Changing a nanobody against a Bacteroides HNH endonuclease

Target, an HNH endonuclease from Bacteroides (possibly one domain of it): MKVKNINGPENYYYPKGCKSWIEFWEKKKKPIQLVINCPACNTTIRQDKVEAAHVHKAEGKDNAEYIVPVCEHCSTRDSIYSVKDSLLLAVPE

Starting binder, a 114-residue nanobody: QVQLQESGGGLVQAGGSLRLSCAASGSTDYIFSMGWYRQAPGKQREFVAISHRPYKGYAGSVKGRFTISRDNAKNTVYLQMNSLEPEDTAVYYCNVITREGRYWGQGTQVTVSA

This is the structural model for those sequences.
Amino acid sequence: MKVKNINGPENYYYPKGCKSWIEFWEKKKKPIQLVINCPACNTTIRQDKVEAAHVHKAEGKDNAEYIVPVCEHCSTRDSIYSVKDSLLLAVPE
Amino acid sequence: QVQLQESGGGLVQAGGSLRLSCAASGSTDYIFSMGWYRQAPGKQREFVAISHRPYKGYAGSVKGRFTISRDNAKNTVYLQMNSLEPEDTAVYYCNVITREGRYWGQGTQVTVSA
């Protein structure tokens, strides 16, 4: 899925019961464990350095916001990038 | 392209109130968020408040004193600023995030006198 970062101040709001957006992603996805390679750039990531990027789909008419775990660099990039669809989590409305 | 028009700035005494408005116009894509940043002379621009439905967020220094609200029908965001302090003196910038990217207003001056 091609996505683009929204690049808002996401650290000033997050879902109730979570300390971060990455915690929210983990609770909802219940992953096999580790995002050890960035799904956007394939760089190896330490587990404590995984960021939840807030993205929208770059193509089509879907205006939904998603989060995806990526490396710090990719969480702030201003370009369109590709990630596996199964890693996207819709942000609650 | 999105154009932003801020209004509501001015000079006010400490303890007073102001209400800022920012209207987005032009060829608007879907708007993810509308918010406010500020920049005092010699300082970096800092976050103040964001409306990102259903979420609202505030910088710690303004929480409890400032209230953000948004009228989606008018593509307008408001910042109600109460209990103003001299430290709130800054140029306040509207910020809008769409599918196309981030847009900034020209800024409106807020001056809080002792």

The site consists mostly of target loops, along with W21 in a helix and H56 and K57 in a strand. It offers a largely nonpolar patch around I6, P9, Y12, Y13, W21 and V91, bordered by polar residues such as D62, N63, E65 and E93. The nanobody meets it with all three CDR loops and framework residue F47. Numbering is sequential along each chain, with no antibody scheme applied.

All structures and binding effects here are model predictions, so experiments might show something different. Each step applies its changes to the running best, initially the starting binder.

Step 1. Under Y55->I, G57->W and R102->Q, predicted binding is greatly impaired, and no reliable pose emerges. Beforehand, the binder's Y55 in CDR2 rests against target Y13, W21 and V91, its G57 grazes target Y12, and its R102 in CDR3 hydrogen-bonds to the backbone of target N7. Isoleucine lacks the ring's broad face, and tryptophan needs far more room than glycine, but the three effects cannot be separated. The starting binder stays.

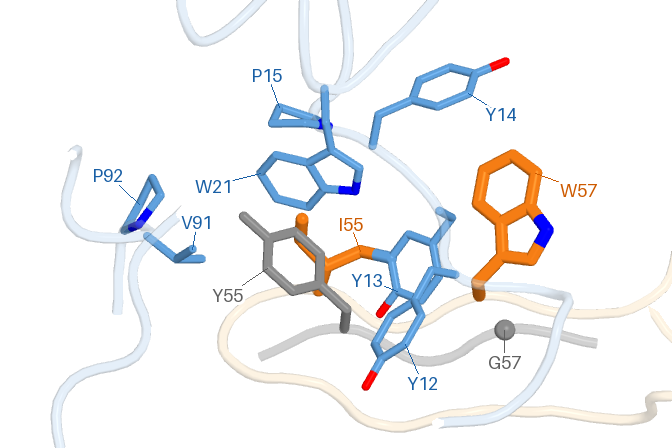
Y55->I and G57->W near target Y12, Y13, W21 and V91, with old side chains in gray, new ones in orange and target residues in blue. Dashes in these pictures mark polar contacts in a single prediction; a bond that most other predictions lack is treated as absent in the text.

Step 2. There is reason to expect that Y55->A with R99->S makes binding much weaker, and the complex cannot be modelled with confidence. The binder's R99, in CDR3, lies against target H56 and hydrogen-bonds to it, to N63 and to the backbone of K57 and D62. Serine is probably too short to span that network, while alanine removes the Y55 ring. Either loss could be responsible, and neither change is kept.

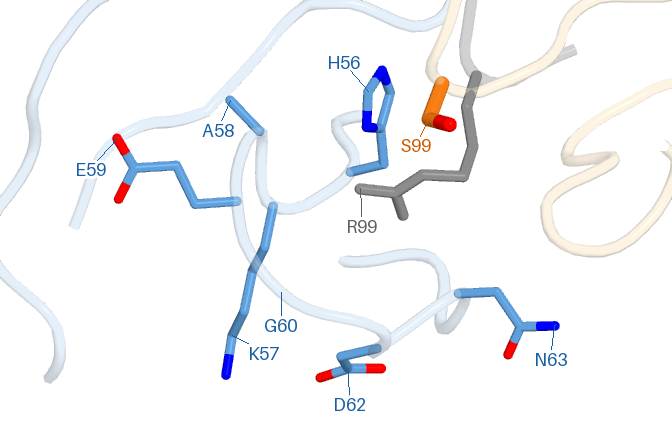
R99->S beside target H56, K57, D62 and N63.

Step 3. With P54->S and R99->L, predicted binding deteriorates sharply relative to the running best, leaving no dependable pose. The binder's P54, in CDR2, had touched target E93, and serine there would loosen the loop. Leucine at 99 offers bulk but no side-chain hydrogen bonds for the target's backbone oxygens. Both are plausible costs, and the pair is dropped.

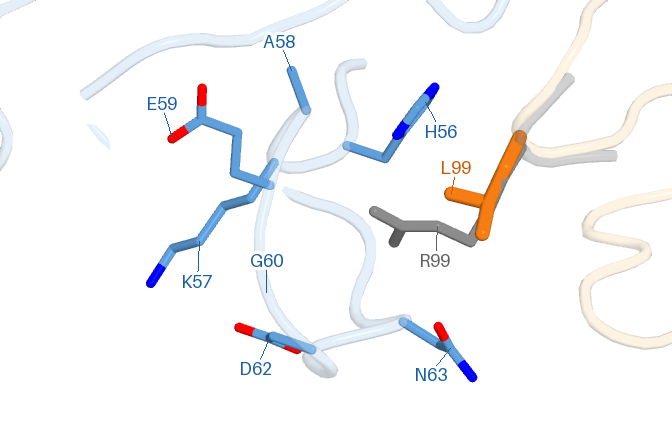
R99->L beside target H56, K57, D62 and N63.

Step 4. Benchmarked against the running best, the variant with F32->L, P54->R and R99->M ranks far lower for predicted binding, and its placement is uncertain. In CDR1, the binder loses the F32 ring that lay against target I6 and H56, and in CDR2 the proline beside target E93. Methionine approaches arginine's length but lacks its hydrogen-bond donors. No single change can be blamed, and all are discarded.

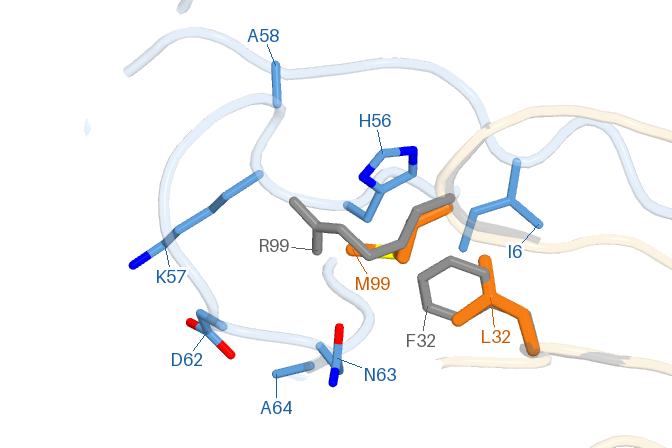
R99->M and F32->L near target I6, H56, D62 and N63, overlaid on the earlier design's pose.

Step 5. In our computational screen, H52->R with R102->P is predicted to strengthen binding. The binder's H52, in CDR2, had contacted and hydrogen-bonded to target Y13 and E65. R52 keeps the Y13 interactions, forms salt bridges with target E10 and E65, reaches I6 and hydrogen-bonds to the backbone of N7. Binder P102 gives up its own position's bond to N7 and makes no lasting contact. The long, positive side chain between two glutamates is the likely source of the gain, though it is not tested alone. Both changes enter the running best.

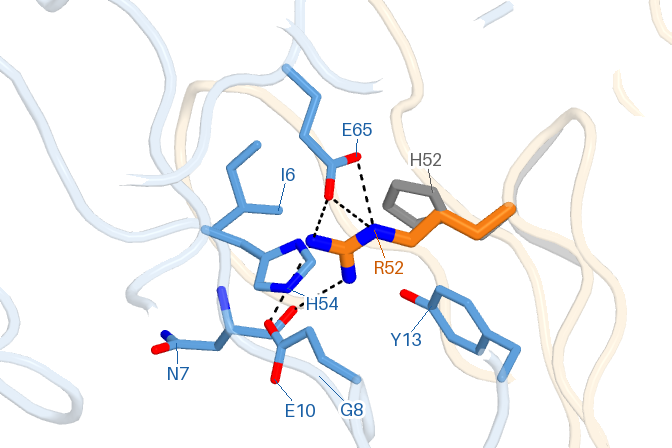
H52->R among target I6, N7, E10, Y13 and E65.

Step 6. The binder bearing R99->W is predicted to underperform the running best by a wide margin, with no credible pose. This change comes alone, so it shows the importance of the arginine directly. Tryptophan might stack on target H56, but its rigid ring and single donor probably cannot replace the bonds to target K57, D62 and N63. That reading also fits the earlier serine, leucine and methionine variants. R99 stays.

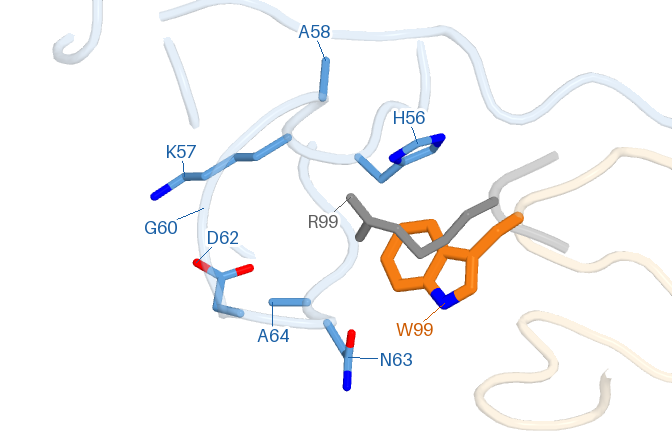
R99->W beside target H56, K57, D62 and N63.

Step 7. Under P54->K, I97->V and E100->D, predicted binding is roughly preserved. Binder K54 touches target E93 as proline did. In CDR3, V97 only skims the target loop around I6, much like isoleucine, and D100 loses a faint contact with target K4. The pose shifts: binder R53 gains a salt bridge with target E65, and binder Y37 and N95 replace F47 and I50 against target P9, while I50 also leaves target Y13. Gains and losses may cancel, and the running best is unchanged.

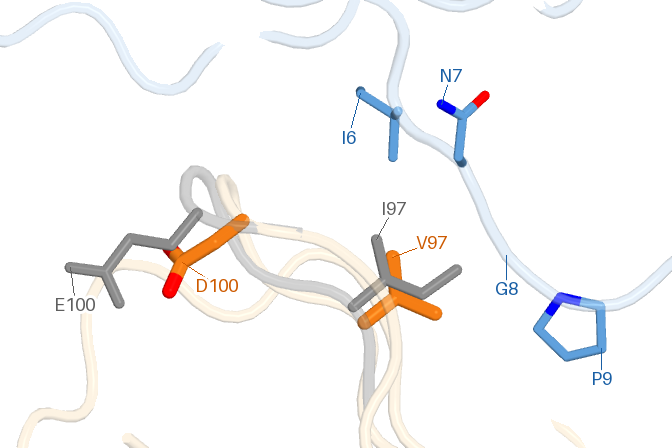
I97->V and E100->D, with target I6, N7, G8 and P9.

Step 8. There is reason to expect that Y55->H makes binding weaker. In the running best, the tyrosine spans target Y13, P15, W21 and V91, whereas histidine retains only Y13. Binder I50 also loses target Y13, binder R52 loses target I6, and Y37 takes over from F47 against target P9. A smaller, more polar ring seems unable to cover this hydrophobic patch, so Y55 is retained.

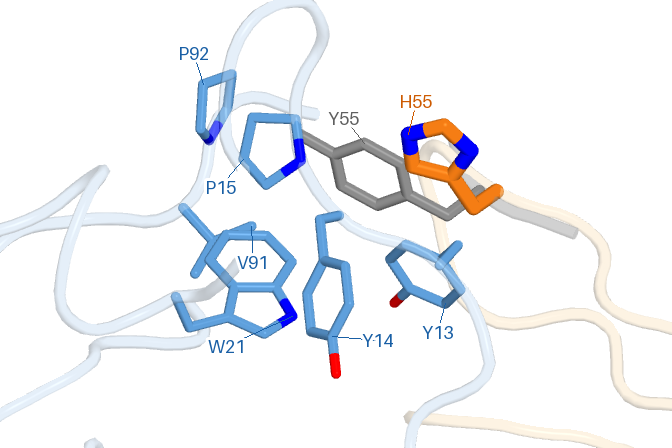
Y55->H near target Y13, P15, W21 and V91.

Step 9. With P54->L, predicted binding deteriorates severely, and the model finds no trustworthy pose. The binder's proline contacts only target E93, which does little to explain so large an effect. Proline itself is evidently not required, since lysine was tolerated in step 7, albeit alongside other changes. A branched hydrophobic side chain may simply sit poorly beside that acidic residue. The change is not kept.

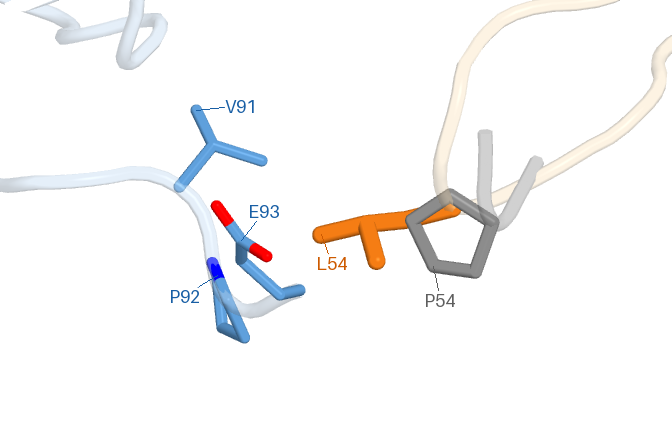
P54->L beside target V91, P92 and E93.

Step 10. Benchmarked against the running best, the Y30->L variant ranks far lower for predicted binding and has no well-defined pose. The binder's Y30, in CDR1, leans on target N63. Its flat ring may suit the asparagine's amide better than leucine does, or may help shape CDR1, but this contact alone does not account for the size of the drop. Y30 remains.

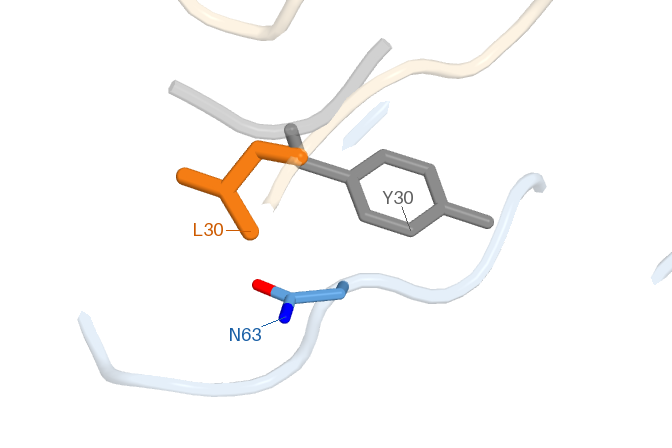
Y30->L beside target N63.

Step 11. In our computational screen, D29->S is predicted to strengthen binding. The aspartate in CDR1 had no persistent target contact, and serine only brushes target N63. Elsewhere, binder R99 gains a hydrogen bond to target H56. The benefit may therefore be indirect, with a small, neutral polar residue letting the neighboring loops settle, although the contacts leave the cause open. S29 joins the running best.

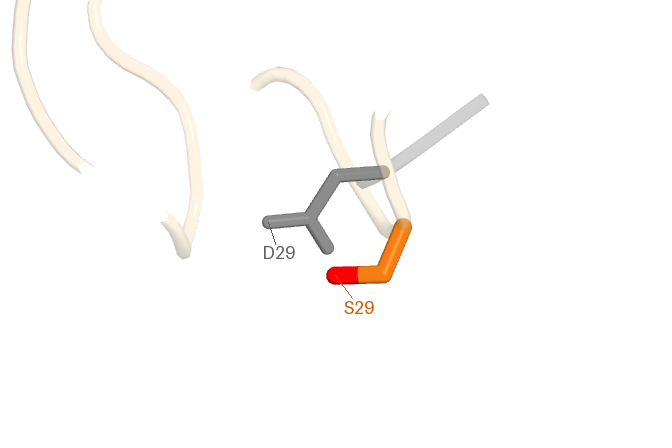
D29->S, with no target residue close enough to be drawn.

Step 12. The binder bearing S29->G and G57->R is predicted to underperform the running best. G29 loses the light touch on target N63. Binder R57 now lies against target Y13, where glycine had just grazed Y12, but binder I50 loses both Y13 and P9 of the target, and F47 loses P9. New contacts from binder Y37 and N95 to target P9, and from P102 to target G8, apparently do not compensate. The arginine may displace existing packing, or glycine may loosen CDR1. Neither is carried forward.

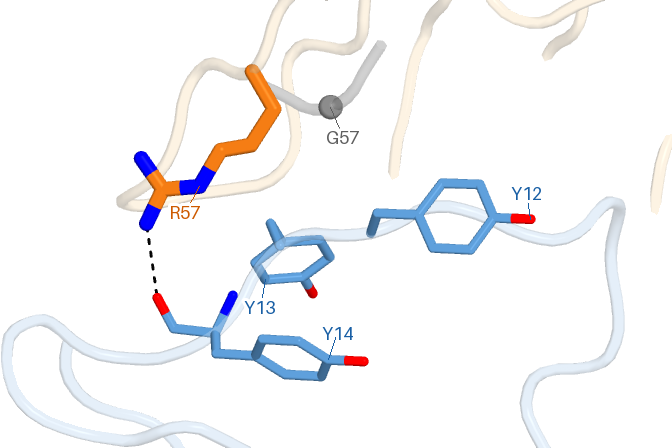
G57->R near target Y12, Y13 and Y14.

Step 13. Under S29->R and F32->M, predicted binding is heavily impaired, and no convincing pose remains. Arginine puts a large charged group where the binder's serine scarcely reached target N63. Methionine replaces the flat ring against target I6 and H56 with a flexible chain. As in step 4, F32 is changed in company, so its importance is suggested but unproven. The running best stands.

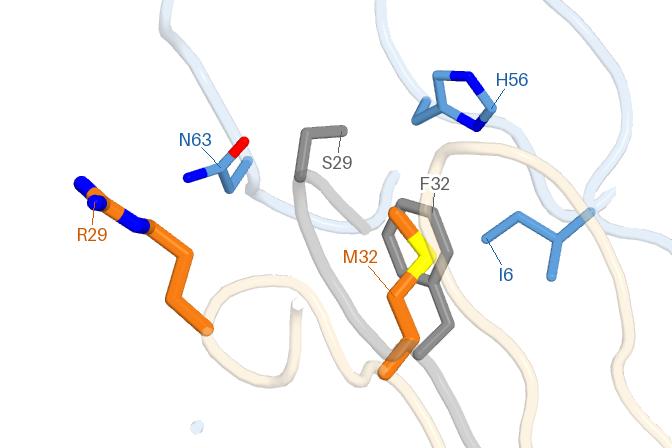
F32->M and S29->R near target I6, H56 and N63.

Step 14. There is reason to expect that R53->G, P54->K and P102->K together make binding stronger. Binder G53 gives up a salt bridge with target E93, but K54 lies along both P92 and E93, keeping a positive charge near that acid. Binder K102 lightly touches target I6, N7 and G8, and R52 adds packing against target E10. Glycine may give CDR2 the freedom to seat the lysine, which brought no net gain in the step 7 combination. The credit belongs to the set, and all three are carried forward.

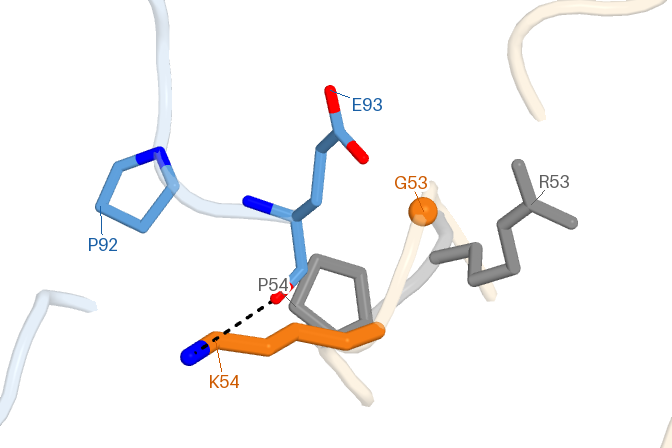
P54->K and R53->G beside target P92 and E93.

Step 15. With Y55->R and I97->V, predicted binding deteriorates relative to the running best. The tyrosine had covered target Y13, Y14, P15, W21 and V91. Arginine keeps only Y13 of these, adding a salt bridge with target E65 and a hydrogen bond to the backbone of P92. Binder V97 settles against target I6, F32 reaches target N63, and K102 pairs with target D78. However, binder I50 leaves target Y13, and R52 loses its Y13 hydrogen bond and E10 packing. As with histidine, lost hydrophobic coverage is the likelier cause, and both changes are set aside.

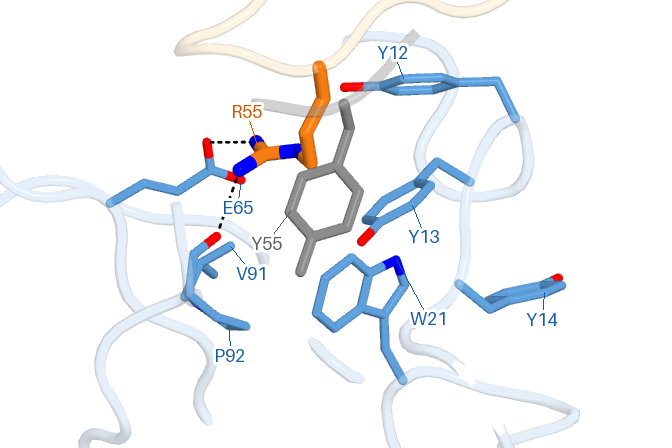
Y55->R among target Y13, W21, E65, V91 and P92.

Step 16. Benchmarked against the running best, the variant with R52->S and R99->S ranks far lower for predicted binding, without a reliable pose. Binder R52 had bridged target E10 and E65, while R99 bonded to target H56, N63 and the backbone of K57, A58 and D62. Serine has neither the reach nor the charge to sustain these networks, though their separate shares are unknown. Both arginines stay.

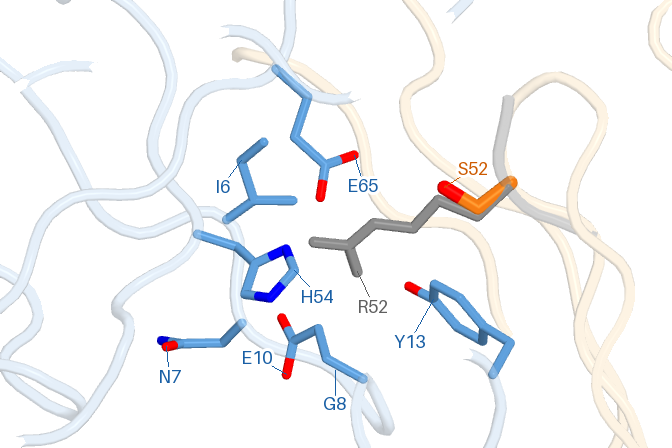
R52->S among target N7, E10, Y13 and E65, overlaid on the earlier design's pose.

The overall best is the design from step 14, carrying D29->S, H52->R, R53->G, P54->K and R102->K. Its predicted binding is far better than the starting binder's, and its interface is modelled with confidence.

Final sequence: QVQLQESGGGLVQAGGSLRLSCAASGSTSYIFSMGWYRQAPGKQREFVAISRGKYKGYAGSVKGRFTISRDNAKNTVYLQMNSLEPEDTAVYYCNVITREGKYWGQGTQVTVSA

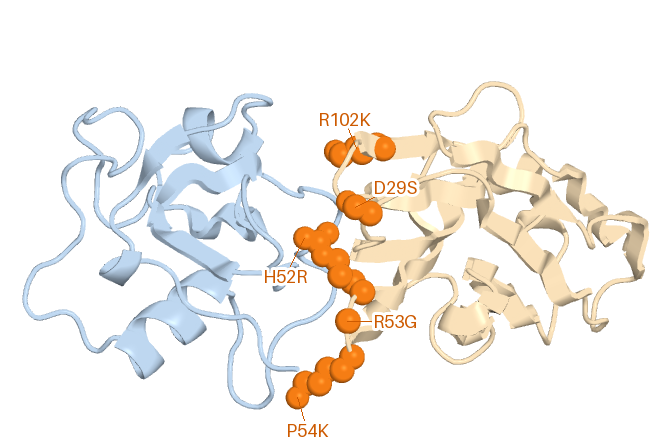
The whole final complex, with the target in pale blue, the binder in pale orange and side chains that differ from the start as orange spheres.

For this target, the predictions favor two binder arginines: R52 between the target's acidic E10 and E65, and R99 donating hydrogen bonds along the target loop from H56 to N63. They also favor a broad aromatic side chain, Y55, over the patch from target Y13 to W21 and V91. Binder Y30 against target N63, and more tentatively F32 against I6 and H56, are best left aromatic, while F47 and I50 supply hydrophobic packing around target P9. At the edges, the preferred choices are serine at binder position 29 and lysine at 54, the latter together with G53 and K102.

The predictions argue against replacing R99 with short or hydrophobic residues, trading Y55's coverage for polar contacts, and placing leucine at 30 or 54. Bulky residues at 57 also look unpromising, though they appear only alongside other changes.